# Fitting a nanobody to a RelE/ParE-like toxin surface

The site on this target, an addiction module RelE/StbE family toxin from Azospirillaceae, posed a mixed chemical problem. A binder had to cover greasy helical side chains and an exposed tryptophan while replacing the water around a bare stretch of backbone and several charged groups.

Target sequence: MKVRWTRPATRNLMDIHDYLSQFNSAAALKLVKSLRAQAQGLGSHPQKGRQGRINGTRELVISGADFIIAYQITENSVDILAIRHTARDWPARLDR

Starting nanobody: EVQLVESGGGVVQPGRSLRLSCAASGFTISNYAVHWVRQAPGKGLEWIGNIYNLGVTFYNPSLKSLVTISRDDSTNTLYLQMNSLRAEDTAIYYCARADYSDPDYSGNGFAYWGKGTLVTVSS

Predicted starting complex, target first:
């Protein structure tokens, strides 16, 4: 299936790159390339993610990097809706 | 069950180096982001850094010149190398991992923690 990127998802990926580049720019680029590749892979395996928090959406958990890719499946495409970190204040805040 | 067990703590002199280990069981360490965190006496938790499944690492900027995180996938073990230790590095050191099994996960931080290993930097 065709993979479509929404403007919010594209902005999320750019923001992740910009934020993480403050810590390690080479690592940030490698991570962003991996997130993009995994999102593109949903075109071949649209059912790979779990049922999402919002009705009608799905979520691909990126356990190796603490990110979630939110998407939906339409008749003709997989639409990438958002990419978010699994912790809301990561890495600035830790709970125990 | 997921378990994390830290080791390698002890009493060290200022200026020395120390390597801590975190043995993981119940999951394959190379499939998860895993983190080092510490807590000095009477203080809150301080994030040290992490390693992702891609092998890339991110560090707390205040510590990045002093620490190195690595992983041995064949032994399912995470390492923290600390150099030029100072008295303020005295803390309990933990390894930690998030829980991805709950789609309603709303917590900030980590669901799985080790019991910690104490490092005391003392002359």
């Amino acid at each position: 299936m065709k993979v479509r990127w929404t403007r919010p998802a594209t902005r999320n990926l750019m923001d992740i790159h910009d934020y993480l580049s403050q810590f390690n720019s080479a690592a940030a680029l490698k991570l962003v390339k991996s997130l993009r590749a995994q999102a593109q892979g949903l075109g071949s395996h649209p059912q790979k993610g779990r049922q999402g928090r919002i009705n009608g959406t799905r979520e691909l958990v990126i356990s190796g990097a603490d990110f979630i890719i939110a998407y939906q499946i339409t008749e003709n495409s997989v639409d990438i809706l958002a990419i978010r970190h699994t912790a809301r204040d990561w890495p600035a805040r830790l709970d125990r | 069950e997921v378990q994390l067990v830290e080791s390698g703590g002890g009493v060290v002199q200022p200026g020395r180096s120390l390597r801590l280990s975190c043995a993981a069981s119940g999951f394959t360490i190379s499939n998860y982001a895993v983190h080092w965190v510490r807590q000095a006496p009477g203080k809150g938790l301080e994030w040290i850094g992490n390693i992702y499944n891609l092998g890339v690492t991110f560090y707390n900027p205040s510590l990045k010149s002093l620490v190195t995180i690595s992983r041995d996938d064949s032994t399912n073990t995470l390492y923290l190398q600390m150099n030029s230790l100072r008295a303020e590095d005295t803390a309990i050191y933990y390894c930690a991992r998030a829980d991805y099994s709950d789609p309603d996960y709303s917590g900030n931080g980590f669901a799985y923690w080790g019991k910690g290993t104490l490092v005391t930097v003392s002359s």

All structures and binding outcomes here were predicted by a model, not measured. Numbering runs sequentially along each chain, without an antibody scheme. Each step was made from, and compared with, the best design so far, called the parent.

## CDR2 and the target's helices

The first step was Y52Q, at a CDR2 tyrosine lying against target L31, G64, A65 and W90. It ranked level with the parent and was not kept. Of those partners, glutamine retained only A65, but binder F58 picked up target W90, perhaps compensating.

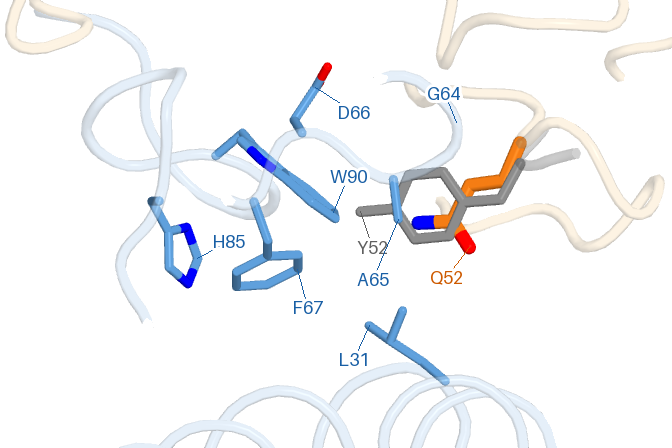
Y52Q, with the old side chain gray, the new one orange, and target residues including L31, G64, A65 and W90 blue. The close-ups each come from a single predicted structure, whose polar contacts are dashed; only those that persist from model to model count as bonds in the text.

Y52F removed just the hydroxyl from the same tyrosine. The prediction hardly moved, and the parent stayed. The ring still met target L31 and A65, suggesting that the hydroxyl contributed little.

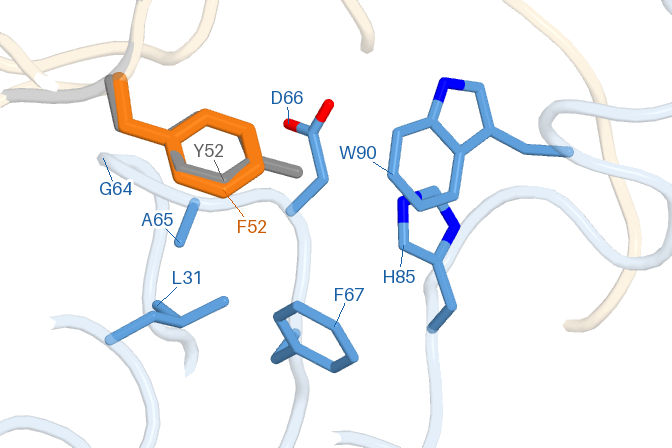
Y52F beside target L31, G64, A65 and W90.

F58L changed a binder ring nestled among target L20, F23, N24 and A27. It was predicted to destabilize the complex and was dropped. No reliable placement emerged, so it is only an inference that leucine covered this helical patch less well.

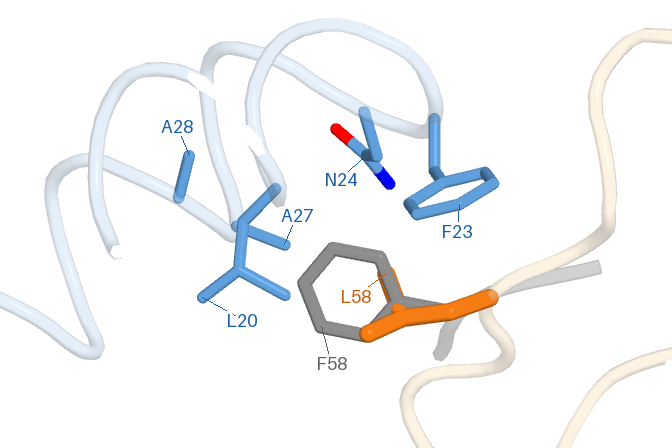
F58L beside target L20, F23, N24 and A27.

L54V, S101T and D104T came together. Binder L54 had leaned on target K30 and hydrogen-bonded to it through its backbone, while S101 and D104 in CDR3 only grazed target R50 and R53, respectively. The trio scored below the parent and was discarded. The model could not place it with confidence, and no single substitution could be blamed.

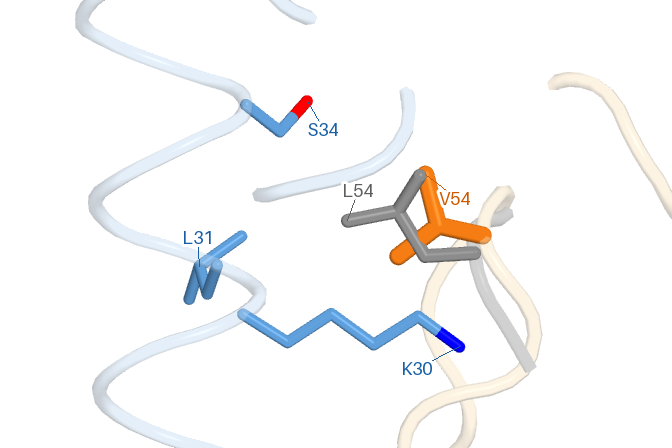
L54V beside target K30, L31 and S34.

## CDR3 and the target's tail

F110S replaced a CDR3 phenylalanine resting on target L94. This was a predicted gain and became the parent. Serine made no lasting contact, but the nanobody shifted, bringing its framework L45 onto target P91 and L94, and its A98 onto target W90. The bulky ring may have obstructed this seating.

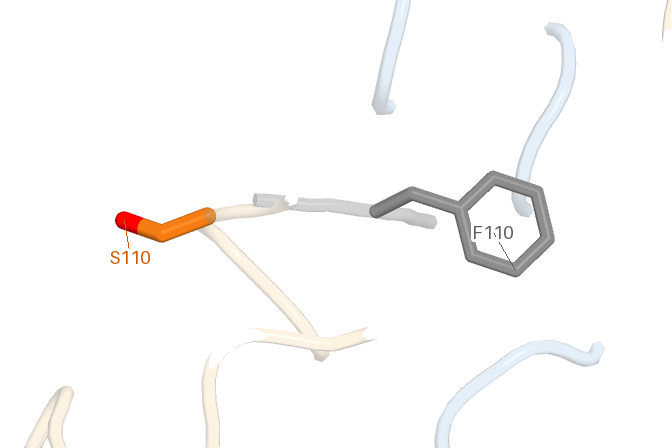
F110S, with the old binder superimposed on the new pose and no target residue near enough to draw.

The next step combined A98R, Y100H and G109Y. Binder A98 had touched target W90, Y100 had spanned target R50, V61, S63, D66 and T86, and G109 had brushed target R93. The set ranked better and was carried forward. R98 reached target D66, A87 and W90 and hydrogen-bonded to the T86 backbone; H100 gave up target S63, and Y109 found no steady partner. Binder W47 and W113 also met target W90. Credit could not be divided among the substitutions.

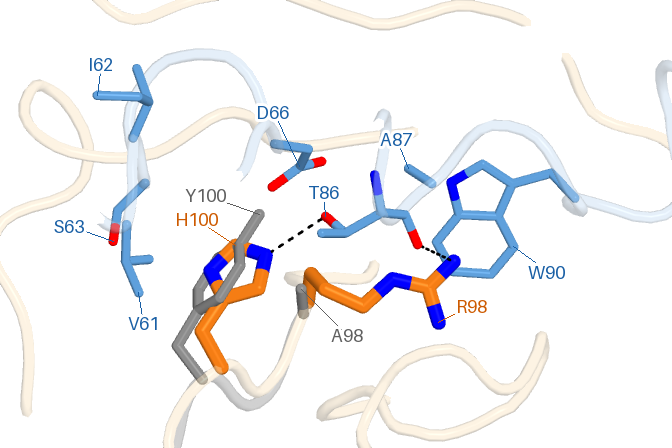
Y100H and A98R among target V61, S63, D66, T86, A87 and W90.

## The helical face and the adjoining turn

L54I rearranged the branching of a binder side chain that touched only target K30. It was predicted to stabilize the complex and joined the parent. Isoleucine reached target L31 and S34 as well as K30, so its shape probably fitted the helix more closely. Valine is similarly branched but shorter, and its earlier test was confounded by other substitutions.

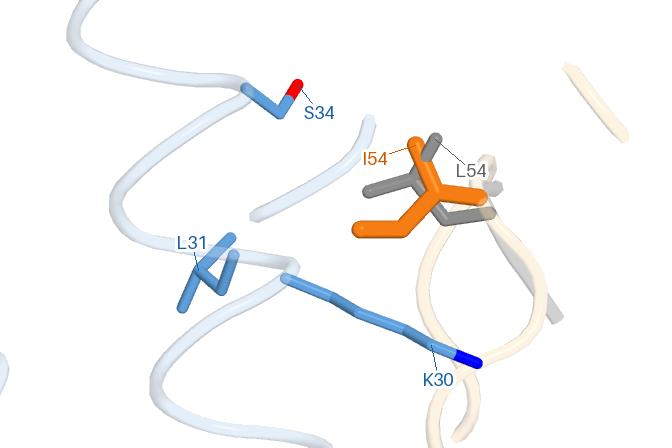
L54I against target K30, L31 and S34.

Y52N put a short amide where the binder's tyrosine now met target L31, G64 and A65. It ranked far worse and was rejected. Asparagine held only A65, and backbone hydrogen bonds from binder N31 and A33 to target G64 and S63 disappeared. It may have been too short to support this pairing. The longer glutamine had been tolerated, though in a different parent.

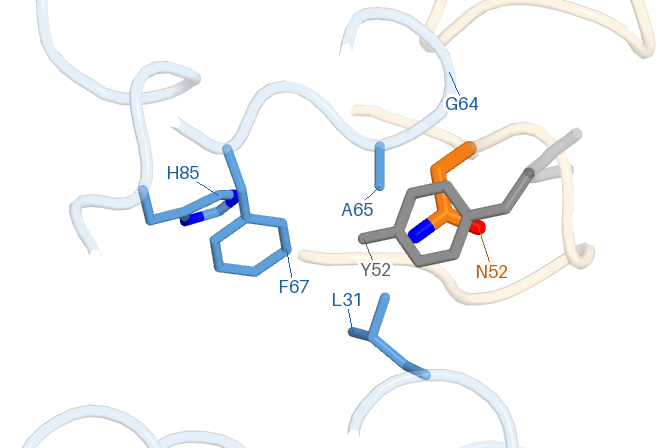
Y52N near target L31, G64 and A65.

F58W enlarged the ring lying on target L20, F23, N24 and A27. The predicted loss was large, so phenylalanine stayed. Tryptophan kept only L20, and binder N31, I54 and V56 also lost contacts. Taken with leucine, this suggested a patch closely matched to phenylalanine's size and shape.

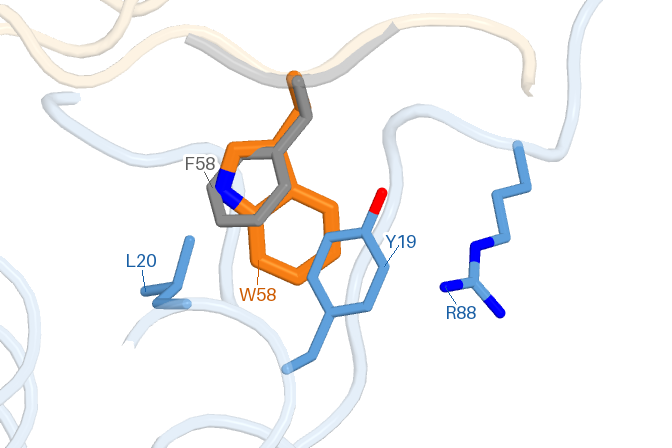
F58W near target Y19, L20 and R88, with the old binder superimposed on the new pose.

N53H altered a binder residue that sat against target G64 and paired with it backbone to backbone. It was expected neither to help nor to hurt, and was left out. Histidine preserved the pairing and added a hydrogen bond to the G64 backbone, apparently worth little.

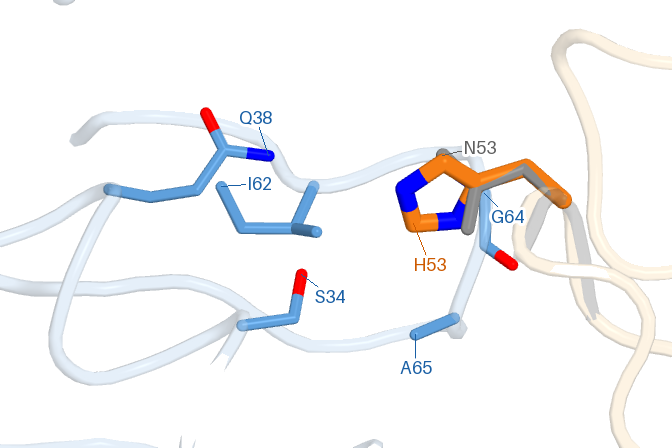
N53H near target S34, Q38, G64 and A65.

In CDR1, N31R changed another residue whose backbone bonded to that of target G64. It scored alongside the parent, which was retained. The bond survived, as one might expect of an interaction that does not use the side chain.

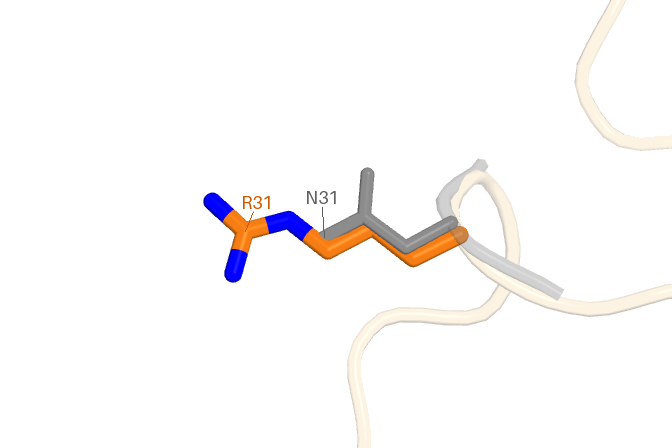
N31R, with no target residue within drawing distance.

## Around the target's tryptophan and central turn

R98P replaced the binder arginine touching target D66, A87 and W90, by now hydrogen-bonded to the target's D89 backbone. The ranking was essentially unchanged, and arginine stayed. Proline touched only W90, while binder Y52 engaged target D66. Arginine's polar contacts therefore seemed dispensable or replaceable.

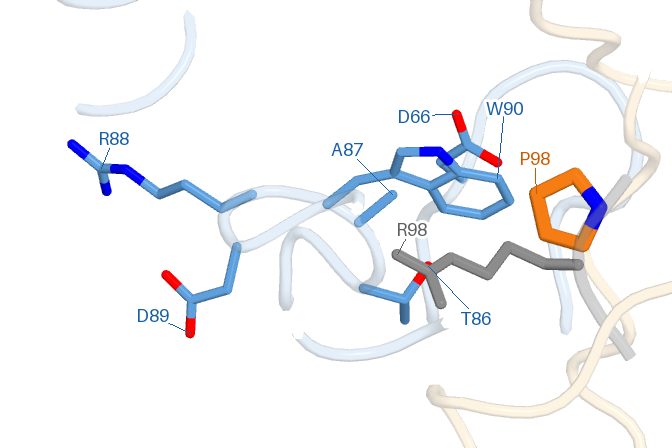
R98P beside target D66, A87, D89 and W90.

Y32H, A33Y and A96S were made together. Binder Y32 had rested on target S63, A33 had touched target A65 and paired with the S63 backbone, and A96 had met target W90. The variant scored far below the parent and was dropped. It gave no trustworthy arrangement to inspect. Crowding by tyrosine at binder position 33 was plausible, but that substitution was never tested alone.

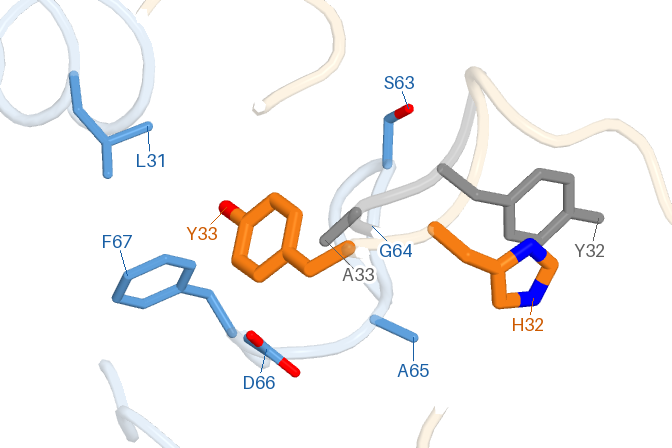
A33Y and Y32H near target S63, G64, A65 and D66.

## CDR2 between helix and turn

Y52V offered a small hydrophobic group in place of the ring on target L31, G64 and A65. It was expected to hurt and was not adopted. Valine reached only A65, and new contacts from binder F58 to target A28 and L31 evidently fell short of compensating. Hydrophobicity without reach seemed insufficient.

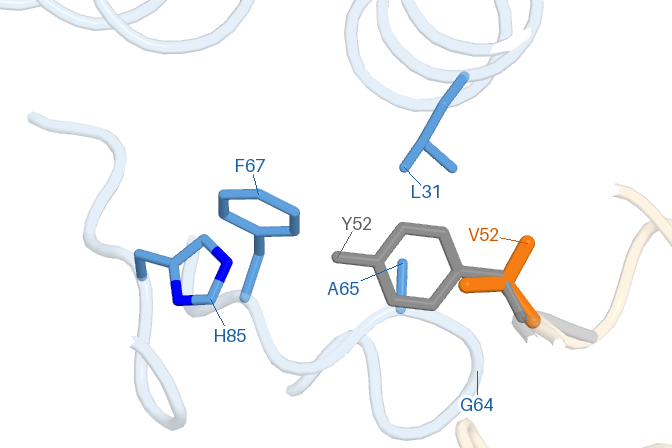
Y52V near target L31, G64 and A65.

Y52D put a carboxylate in the same place. It was predicted to destabilize the complex severely, and tyrosine remained. Aspartate scarcely reached target G64 and A65, and binder I54 lost target S34. The cost of stripping water from a charge probably compounded its shortness.

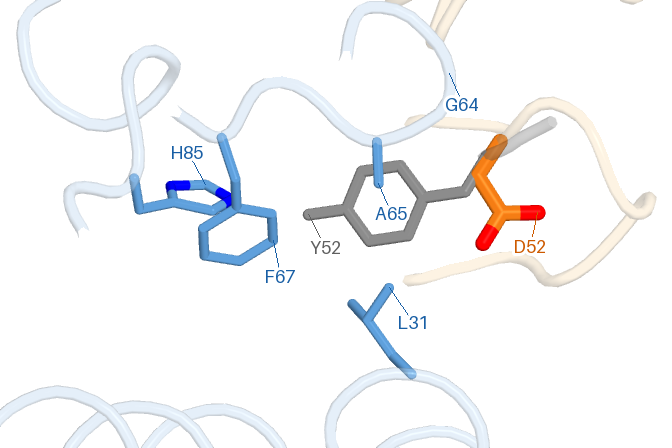
Y52D near target L31, G64, A65 and F67.

T57E introduced a charge where the binder only skimmed target N24 and A27. This brought neither predicted gain nor loss, and the parent stood. Glutamate stayed equally peripheral, presumably remaining in water.

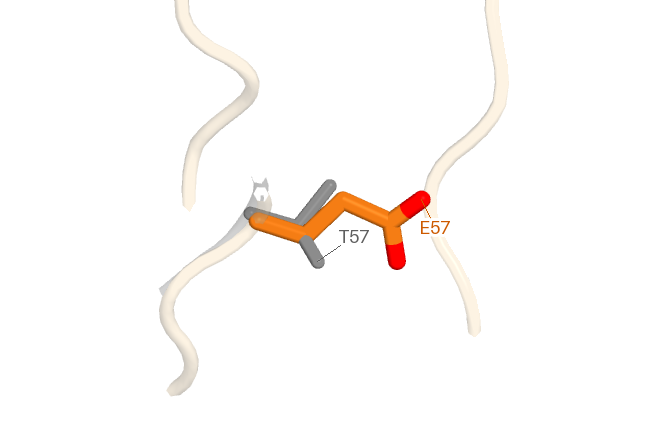
T57E, with no target residue close enough to show.

## CDR3 across the target's strands

H100Y restored tyrosine where the binder's histidine lay on target V61, hydrogen-bonded to target D66 and T86, and bonded through its backbone to target R50. It scored above the parent and was kept. Tyrosine preserved these contacts and added target S63. Binder N31 regained its backbone bond to S63, binder P103 met target R50, and binder Y105 bonded to the target's Q51 backbone. The larger ring probably filled the site better, suggesting that the earlier combination had gained despite its histidine.

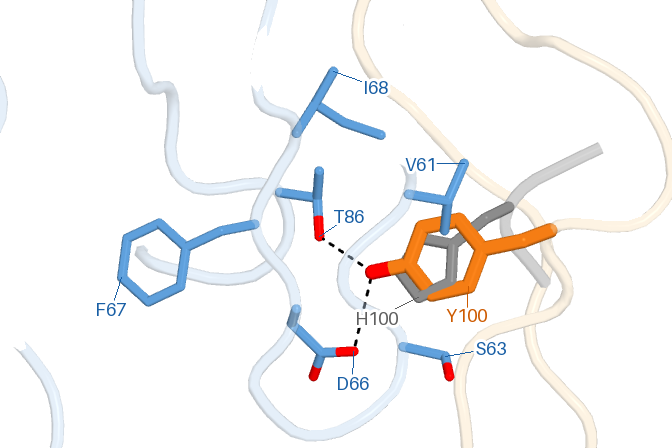
H100Y among target V61, S63, D66 and T86.

## The whole interface

This design was the best overall and ranked far better than the start, carrying L54I, A98R, G109Y and F110S.

Final nanobody: EVQLVESGGGVVQPGRSLRLSCAASGFTISNYAVHWVRQAPGKGLEWIGNIYNIGVTFYNPSLKSLVTISRDDSTNTLYLQMNSLRAEDTAIYYCARRDYSDPDYSGNYSAYWGKGTLVTVSS

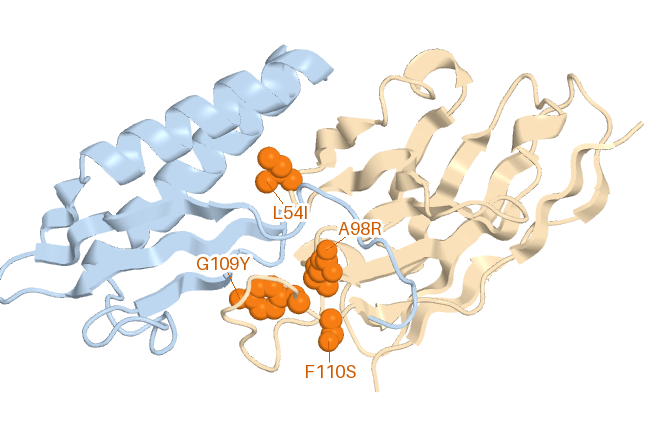
The final complex, with the target pale blue, the binder pale orange and side chains that differ from the start as orange spheres.

Along the target's helices, the predictions favored closely fitted hydrophobic groups: phenylalanine at binder position 58, rather than leucine or tryptophan, and isoleucine at 54. Binder position 52 appeared to need reach. Tyrosine served, phenylalanine and glutamine were tolerated in the starting design, and the shorter asparagine, valine and aspartate were predicted losses later.

At the centre, the predictions favored tyrosine at binder position 100, covering target V61 and S63 while hydrogen-bonding to D66 and T86. The best design also paired the backbones of binder residues 31, 33 and 53 with target S63 and G64. Side chains at 31 and 53 had some freedom, as did those at 57 and 98, whereas bulk at 33 remained suspect.

Near the target's tail, they favored a small serine over phenylalanine at binder position 110. The likely lesson is to avoid bulk there, leaving the nanobody's framework L45 and W113 room to cover target W90, P91 and L94.